# Reshaping a nanobody against a subtilisin inhibitor-like protein

The target was a subtilisin inhibitor-like protein from Allokutzneria.

Target sequence: MTTPRALFTATVAAVAAATVLSAPATAADKDTTLELMLVHGDQVRRTTLTCQPHGGTHPDAVAACADLQQAQGNFAKLPGVKDKTCTMEYNPVDAKAMGTWRGVPVEFNRHFGNPCTLNAETGPVFRF

Starting nanobody, numbered sequentially along the chain: QVQLQESGGGLVQPGGSLRLSCAASGFTLSDYSMNWVRQAPGEGREWVSSILGMGGRIYYADSVKGRFTIARDNVKNTLYLLMDSLKSDDTAVYYCARTEPGVLVLADEGTSWGQGTQVTVSS

Structure prediction before any mutation:
């Protein structure tokens, strides 16, 4: 009876375990969905706006969302258009918003004396 | 003068129910966006639910959807929060809040607050 002598070569298998860390959900993941309306004489115009991702039927959602982000969703603090000069034309327009900003509801309803002052104060948000 | 007074808080077991009331005076409740906001011990304020003045549209935080119901009684000028299926995570002081147009409910400016009512959910 002959016992075979086995030489074991130690193979070191280094397995790098990649740990996947899940990032927590942020407030930026909350829904921003807005219905925007302009009432100008007997004309009523409506659009929808989403942010993150930018979208809806708004013609310039990228710019509108950027301004809302700067105002932190507060329509009363929209940056508007810098260096805008308006006449005193009487041509009234009402601007309305309703929906959510990052999951928190928002409501806005303001009367403007003319479209120039509307644009000066609200910029791309009510440009549709 | 605007005043908001919350009531109806208390101690309740998990799965229980409570009705919170907010009596409003000095303004017509249906003319404004009205809100419930809560603050747990050691936490920031958390928005819970709103009913908007314009159109009466109702919103809920995801954490309370299907369990809480906001309502208003324009005759009594009173806002309600009906809370069902309460959990320990719902333990907080609950505030009634009125917001001015264009203002988010958690902003320091443009929000009028009540004094709050304590809700405690414990086994």
């Amino acid at each position: 009876m002959t016992t075979p002598r086995a030489l074991f070569t130690a193979t070191v298998a280094a397995v790098a375990a990649a740990t996947v860390l899940s990032a927590p959900a942020t407030a930026a993941d909350k829904d921003t969905t807005l219905e925007l309306m302009l009432v100008h004489g007997d004309q009523v115009r409506r659009t929808t706006l989403t942010c993150q991702p930018h979208g809806g039927t708004h013609p310039d959602a990228v710019a509108a969302c950027a301004d809302l982000q700067q105002a932190q969703g507060n329509f009363a603090k929209l940056p508007g258009v810098k260096d805008k000069t308006c006449t005193m034309e009487y041509n009234p327009v009402d601007a309305k918003a309703m929906g959510t900003w990052r999951g928190v509801p928002v409501e806005f309803n303001r009367h403007f004396g003319n479209p120039c002052t509307l644009n000066a104060e609200t910029g791309p948000v009510f440009r549709f | 003068q605007v005043q908001l007074q919350e009531s109806g808080g208390g101690l309740v077991q998990p799965g229980g129910s409570l009705r919170l009331s907010c009596a409003a005076s000095g303004f017509t409740l249906s003319d404004y966006s009205m809100n419930w906001v809560r603050q747990a011990p050691g936490e920031g304020r958390e928005w819970v639910s709103s009913i908007l003045g314009m159109g009466g549209r109702i919103y809920y935080a995801d954490s309370v959807k299907g369990r809480f119901t906001i309502a208003r009684d324009n005759v009594k000028n009173t806002l309600y929060l009906l809370m069902d299926s309460l959990k320990s995570d719902d333990t907080a002081v609950y505030y009634c809040a009125r917001t001015e147009p264009g203002v988010l409910v958690l902003a320091d400016e443009g929000t009028s607050w009540g004094q709050g009512t304590q809700v405690t959910v414990s086994s």

All structures and binding effects here are model predictions, and experiments might show otherwise.

## Step 1: Y59H

The predicted effect of Y59H on binding was detrimental. The binder's Tyr59, in CDR2, had rested against the target's Gly99, Thr100 and Pro105. A smaller, more polar histidine may have covered this loop less well, but the variant could not be placed reliably.

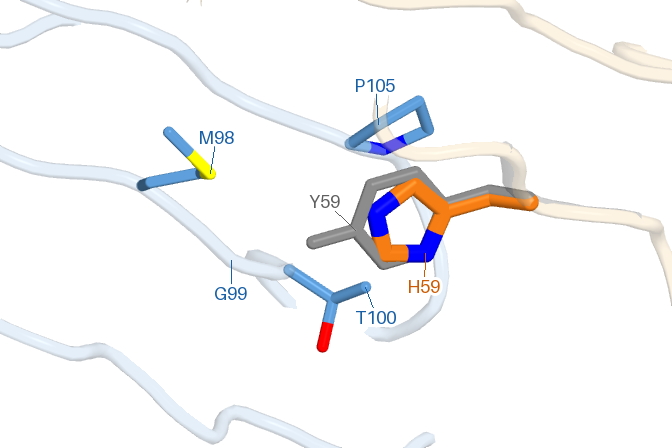
Y59H overlaid on the parent pose near target Gly99, Thr100 and Pro105, with the old side chain gray, the new one orange and target residues blue. Each close-up shows one of several predicted models, with close polar atoms joined by dashes; the text follows the consensus of the predictions, so the two can differ.

## Step 2: G53A

Predicted binding under G53A was greatly improved, and this variant became the parent sequence. Both residues hydrogen-bonded to target Glu107 through the CDR2 backbone, so the contacts did not explain the gain. Alanine, being less flexible, may have steadied the loop.

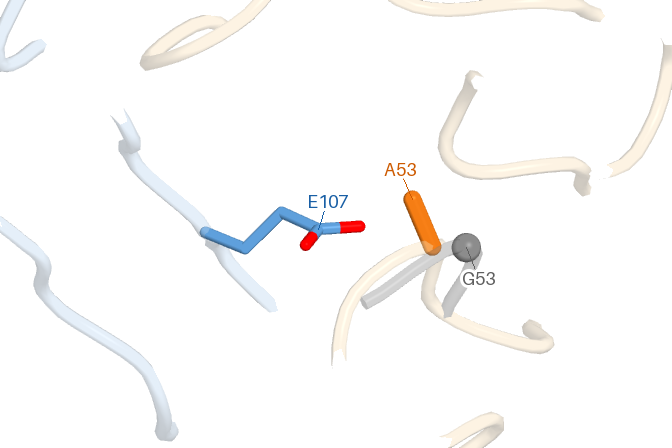
G53A beside target Glu107.

## Step 3: A53N and L104M

Carrying A53N and L104M, the binder was severely impaired in modelled binding relative to the parent sequence. Asn53 kept the backbone bond to target Glu107. In CDR3, Met104 retained leucine's contacts with target Gly73, Trp101, Val104 and Val106 and added Asn74. However, the binder's Ser50, Met54 and Tyr59 lost some packing, suggesting a disturbed CDR2.

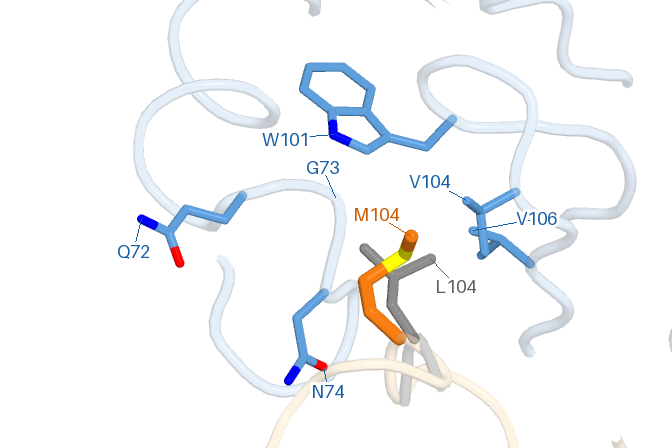
L104M near target Gly73, Asn74, Trp101 and Val106, with the parent overlaid on the new pose.

## Step 4: S50G and A53K

Against the parent sequence, S50G with A53K was computed to bind far more weakly. The binder's Ser50 had lain against target Pro105, while Ala53 bonded to target Glu107. No dependable pose emerged to show whether the missing serine or the long lysine mattered more.

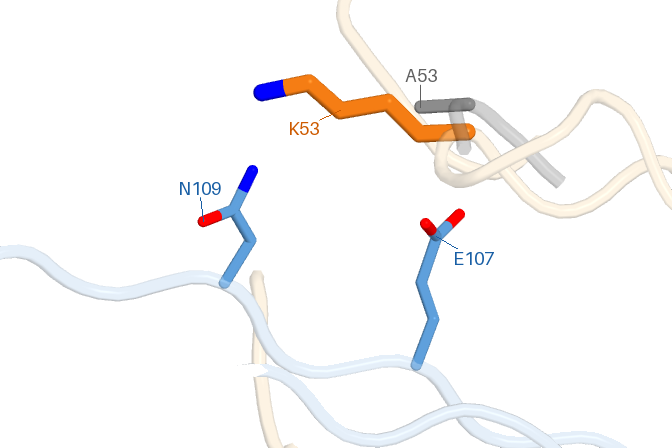
A53K overlaid on the parent pose near target Glu107 and Asn109.

## Step 5: A53R and L104I

A53R with L104I appeared highly detrimental to predicted binding. Ile104 kept leucine's partners, and Arg53 added a salt bridge to target Glu107. Meanwhile, the binder's Arg57 lost its bridge to target Glu35, and Ser50 and Met54 parted from target Pro105 and Lys96, respectively. The new charge pair apparently could not offset these losses.

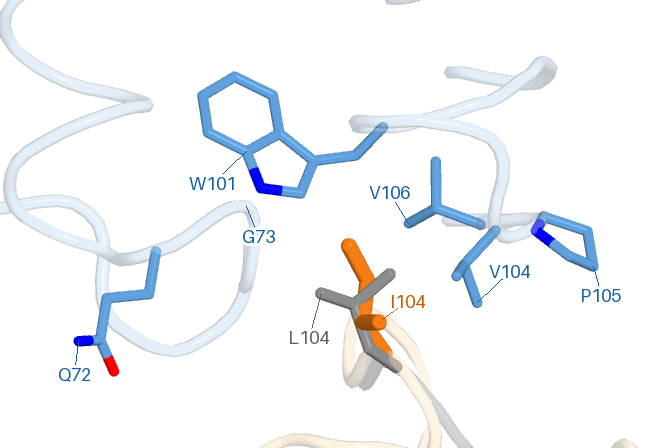
L104I among target Gly73, Trp101, Val104 and Val106.

## Step 6: R57Y

With R57Y made, binding was expected to be poorer. Tyrosine preserved this CDR2 position's contact with target Met98, but the salt bridge to Glu35 disappeared and the binder shifted. Arginine's positive charge probably helped hold the pose.

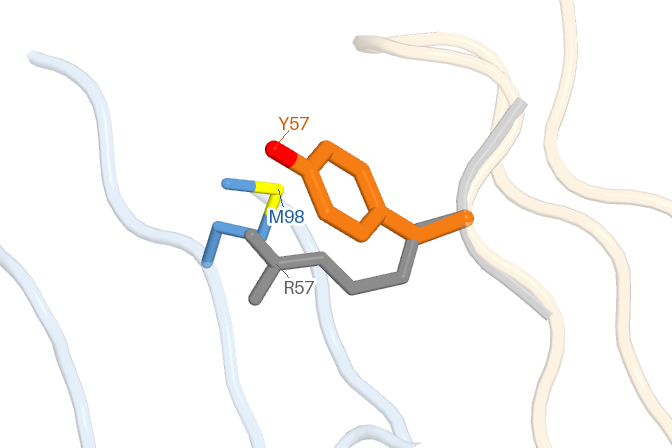
R57Y beside target Met98, with the parent overlaid on the new pose.

## Step 7: Y32D, A53T, Y59F and G102N

The computed effect of Y32D, A53T, Y59F and G102N together was strongly detrimental, and the pose was uncertain. In the parent sequence, Tyr32 only grazed target Glu107, whereas Gly102 in CDR3 formed backbone-to-backbone hydrogen bonds with target Phe75 and Glu107. Asparagine might have hindered that close approach, although changing Ala53 and Tyr59 could also have upset the CDR2 contacts.

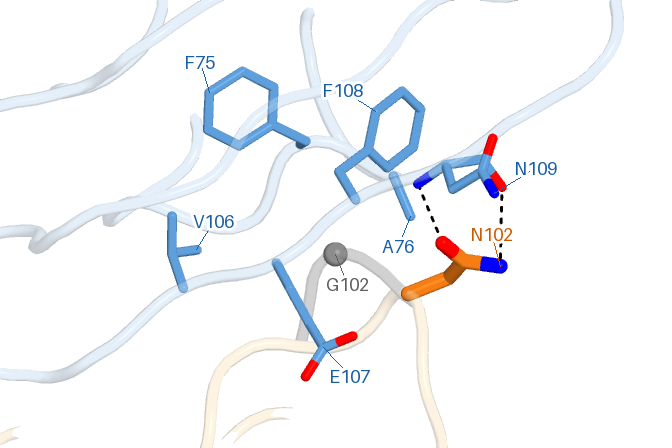
G102N near target Phe75, Ala76, Glu107 and Phe108.

## Step 8: P101R, G102Y, V103L and E109I

Modelled binding under P101R, G102Y, V103L and E109I was greatly impaired, with no trustworthy pose. The binder's Pro101 and Val103 had touched the target only lightly, but its Glu109 had formed a salt bridge with target Lys77. Removing that charge and crowding the backbone bonds at position 102 were both plausible causes.

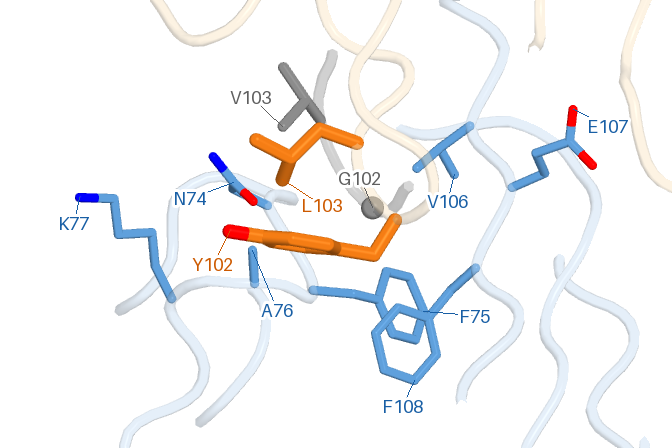
G102Y and V103L overlaid on the parent pose near target Asn74, Phe75, Val106 and Glu107.

## Step 9: S50Y and E109S

Carrying S50Y and E109S, the binder was predicted to bind much less well than the parent sequence, and its placement was unresolved. Tyrosine may have been too bulky beside target Pro105, while neutral serine could not replace the salt bridge to target Lys77.

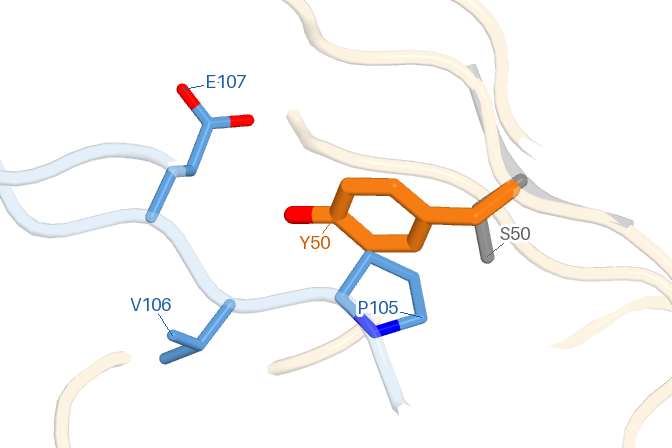
S50Y overlaid on the parent pose near target Pro105, Val106 and Glu107.

## Step 10: S33A, G55L, V103A and V105A

Compared with the parent sequence, S33A, G55L, V103A and V105A gave stronger predicted binding, and all four mutations were carried forward. In CDR1, Ala33 traded serine's hydrogen bond to target Glu107 for packing against it. Leu55 reached the hydrophobic target Met98, where glycine had made no lasting contact.

In CDR3, Ala103 remained a light contact, while Ala105 formed a backbone hydrogen bond with target Pro105, where valine had merely brushed target Val104. The binder's Leu104 lost contact with that valine. Smaller side chains may have let the backbones approach, but no mutation was tested alone.

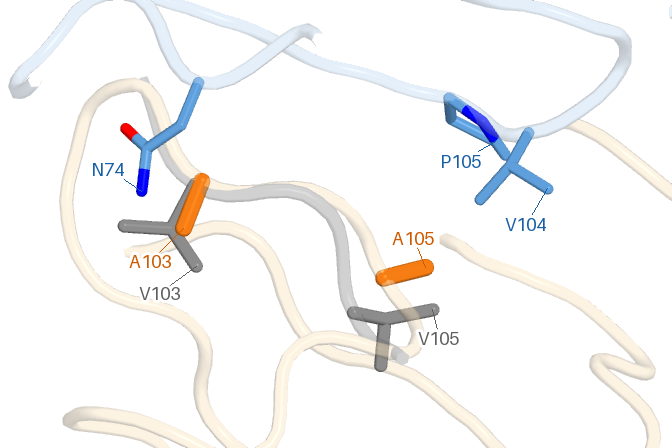
V103A and V105A near target Asn74, Val104 and Pro105, with the parent overlaid on the new pose.

## Step 11: E109R

E109R appeared detrimental to binding in the model. The binder's Glu109 had paired with target Lys77, whereas arginine found no stable partner, and Ala105 also lost its bond to target Pro105. The lysine probably favored an opposite charge here.

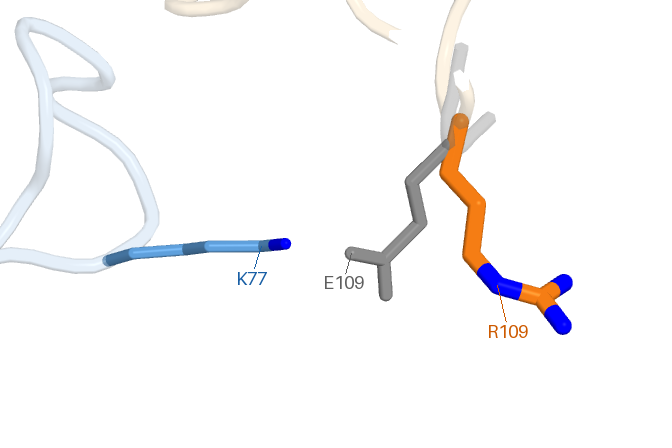
E109R near target Lys77.

## Step 12: A103T

Once A103T was made, binding was predicted to be poorer. Threonine still skimmed target Asn74 and Val106 but no longer Pro105 or Glu107, and the binder's Met54 left target Lys96. Like the original valine, threonine branches near the backbone, which may have fitted less well than alanine.

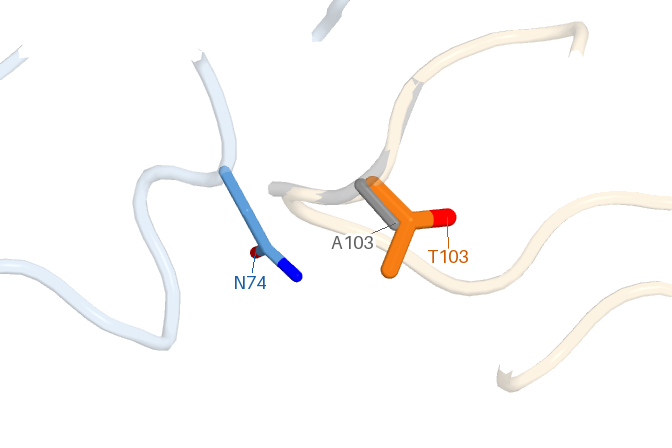
A103T beside target Asn74.

## Step 13: Y59L

The modelled effect of Y59L on binding was unfavorable. Leucine held on to target Pro105 but missed Gly99 and Thr100. Elsewhere, the binder's Leu106 gained contact with target Val104, while Ala105 lost its backbone bond. Together with Y59H, this suggested that spanning the target loop took tyrosine's reach.

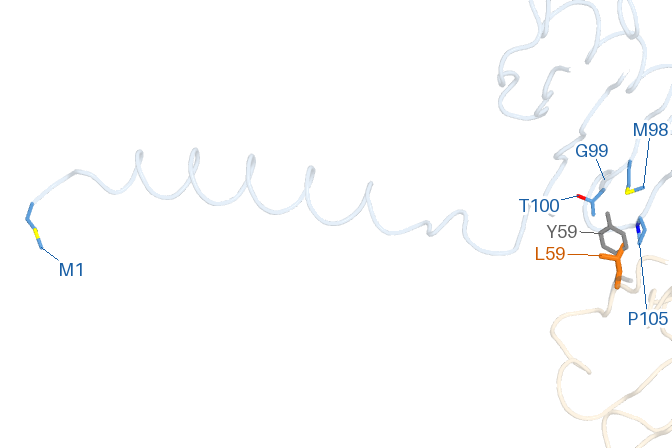
Y59L near target Gly99, Thr100 and Pro105.

## Step 14: L104T and T111V

Computed binding under L104T and T111V was improved, and both mutations entered the parent sequence. Thr104 kept leucine's contacts with target Trp101 and Val106 and added Val104, which the binder's Trp47 and Leu106 now also met. Ala33 gained a backbone bond to target Glu107 as Ala105 lost its bond to Pro105.

Position 111 made no persistent target contact before or after. The smaller residue at 104 may have let its neighbors settle closer, though the two mutations were not separated.

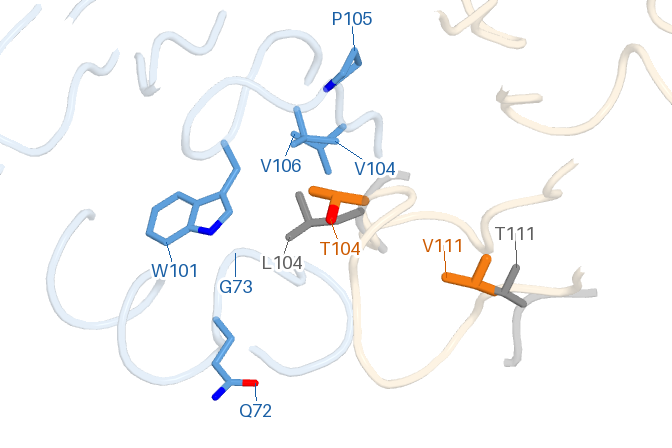
L104T and T111V, shown with target Trp101, Val104 and Val106.

## Step 15: M54D and Y59M

Carrying M54D and Y59M, the binder fell below the parent sequence in predicted binding. Its Met54 had stretched across target Lys96, Met98, Glu107 and Asn109, but aspartate kept only the Met98 contact and the backbone bond to Glu107. Met59 lost target Thr100, and the pose moved, separating the binder's Ala33 and Ser50 from their partners. Reduced packing and repulsion from Glu107 may both have contributed.

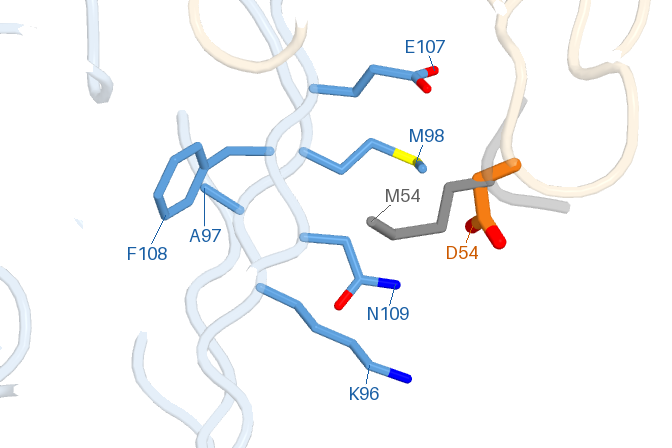
M54D near target Lys96, Met98, Glu107 and Asn109.

## Step 16: M54V

Against the parent sequence, M54V was far weaker in computed binding. Valine sustained none of methionine's contacts, even the backbone bond. The binder also lost Ala33's bond to target Glu107, Leu55's packing with Met98 and Arg57's bridge to Glu35. Long, flexible methionine apparently anchored CDR2 across the target's strands in a way that shorter valine and aspartate could not.

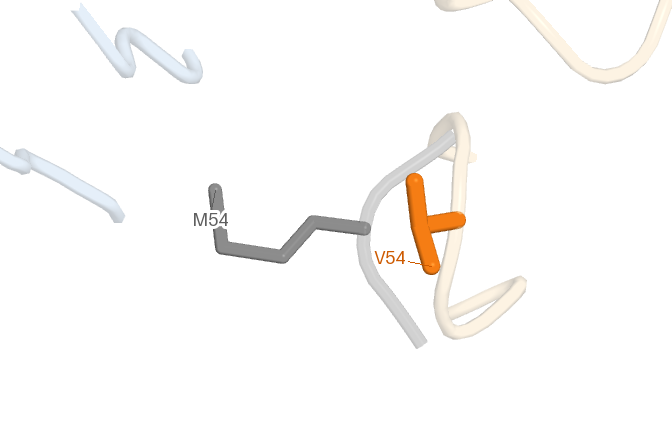
M54V with the parent overlaid on the new pose and no target residue near enough to draw.

## What this target wants from a binder

The best design came from step 14 and was predicted to bind far better than the start, with a confidently modelled interface. It carried S33A, G53A, G55L, V103A, L104T, V105A and T111V.

Final sequence: QVQLQESGGGLVQPGGSLRLSCAASGFTLSDYAMNWVRQAPGEGREWVSSILAMLGRIYYADSVKGRFTIARDNVKNTLYLLMDSLKSDDTAVYYCARTEPGATALADEGVSWGQGTQVTVSS

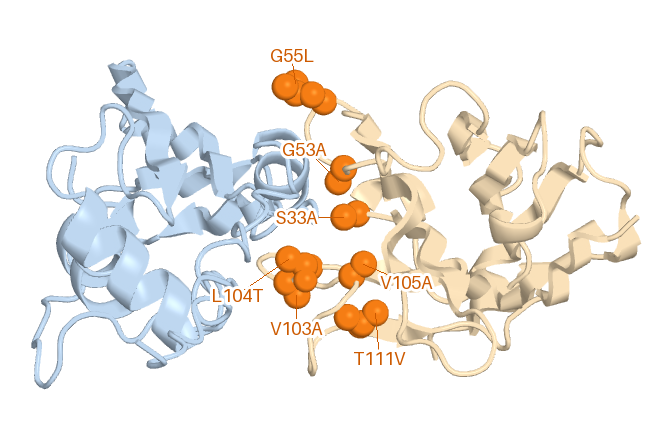
The final complex, with the target pale blue, the binder pale orange and side chains changed from the start as orange spheres.

The predictions favored small binder residues where the backbone did the bonding: Ala53 at target Glu107, and probably Gly102 at Phe75 and Glu107. Around them, they favored a long Met54 across the target's strands, a broad Tyr59 over its Thr100 and Pro105, and the complementary charges of Arg57 and Glu109 opposite its Glu35 and Lys77.

The binder's Trp47, Ser50, Thr104 and Leu106 covered the hydrophobic patch formed by target Trp101, Val104, Pro105 and Val106. Compact Thr104, hydrophobic Leu55 and the alanines at 33 and 105 were supported only in combination, whereas Ala103 also outperformed threonine directly.

The predictions argued against shortening Met54, replacing Tyr59 or giving up either salt bridge. Less certainly, since the mutations came in groups, they also disfavored added bulk at binder positions 50 and 102 and anything larger than alanine at 53.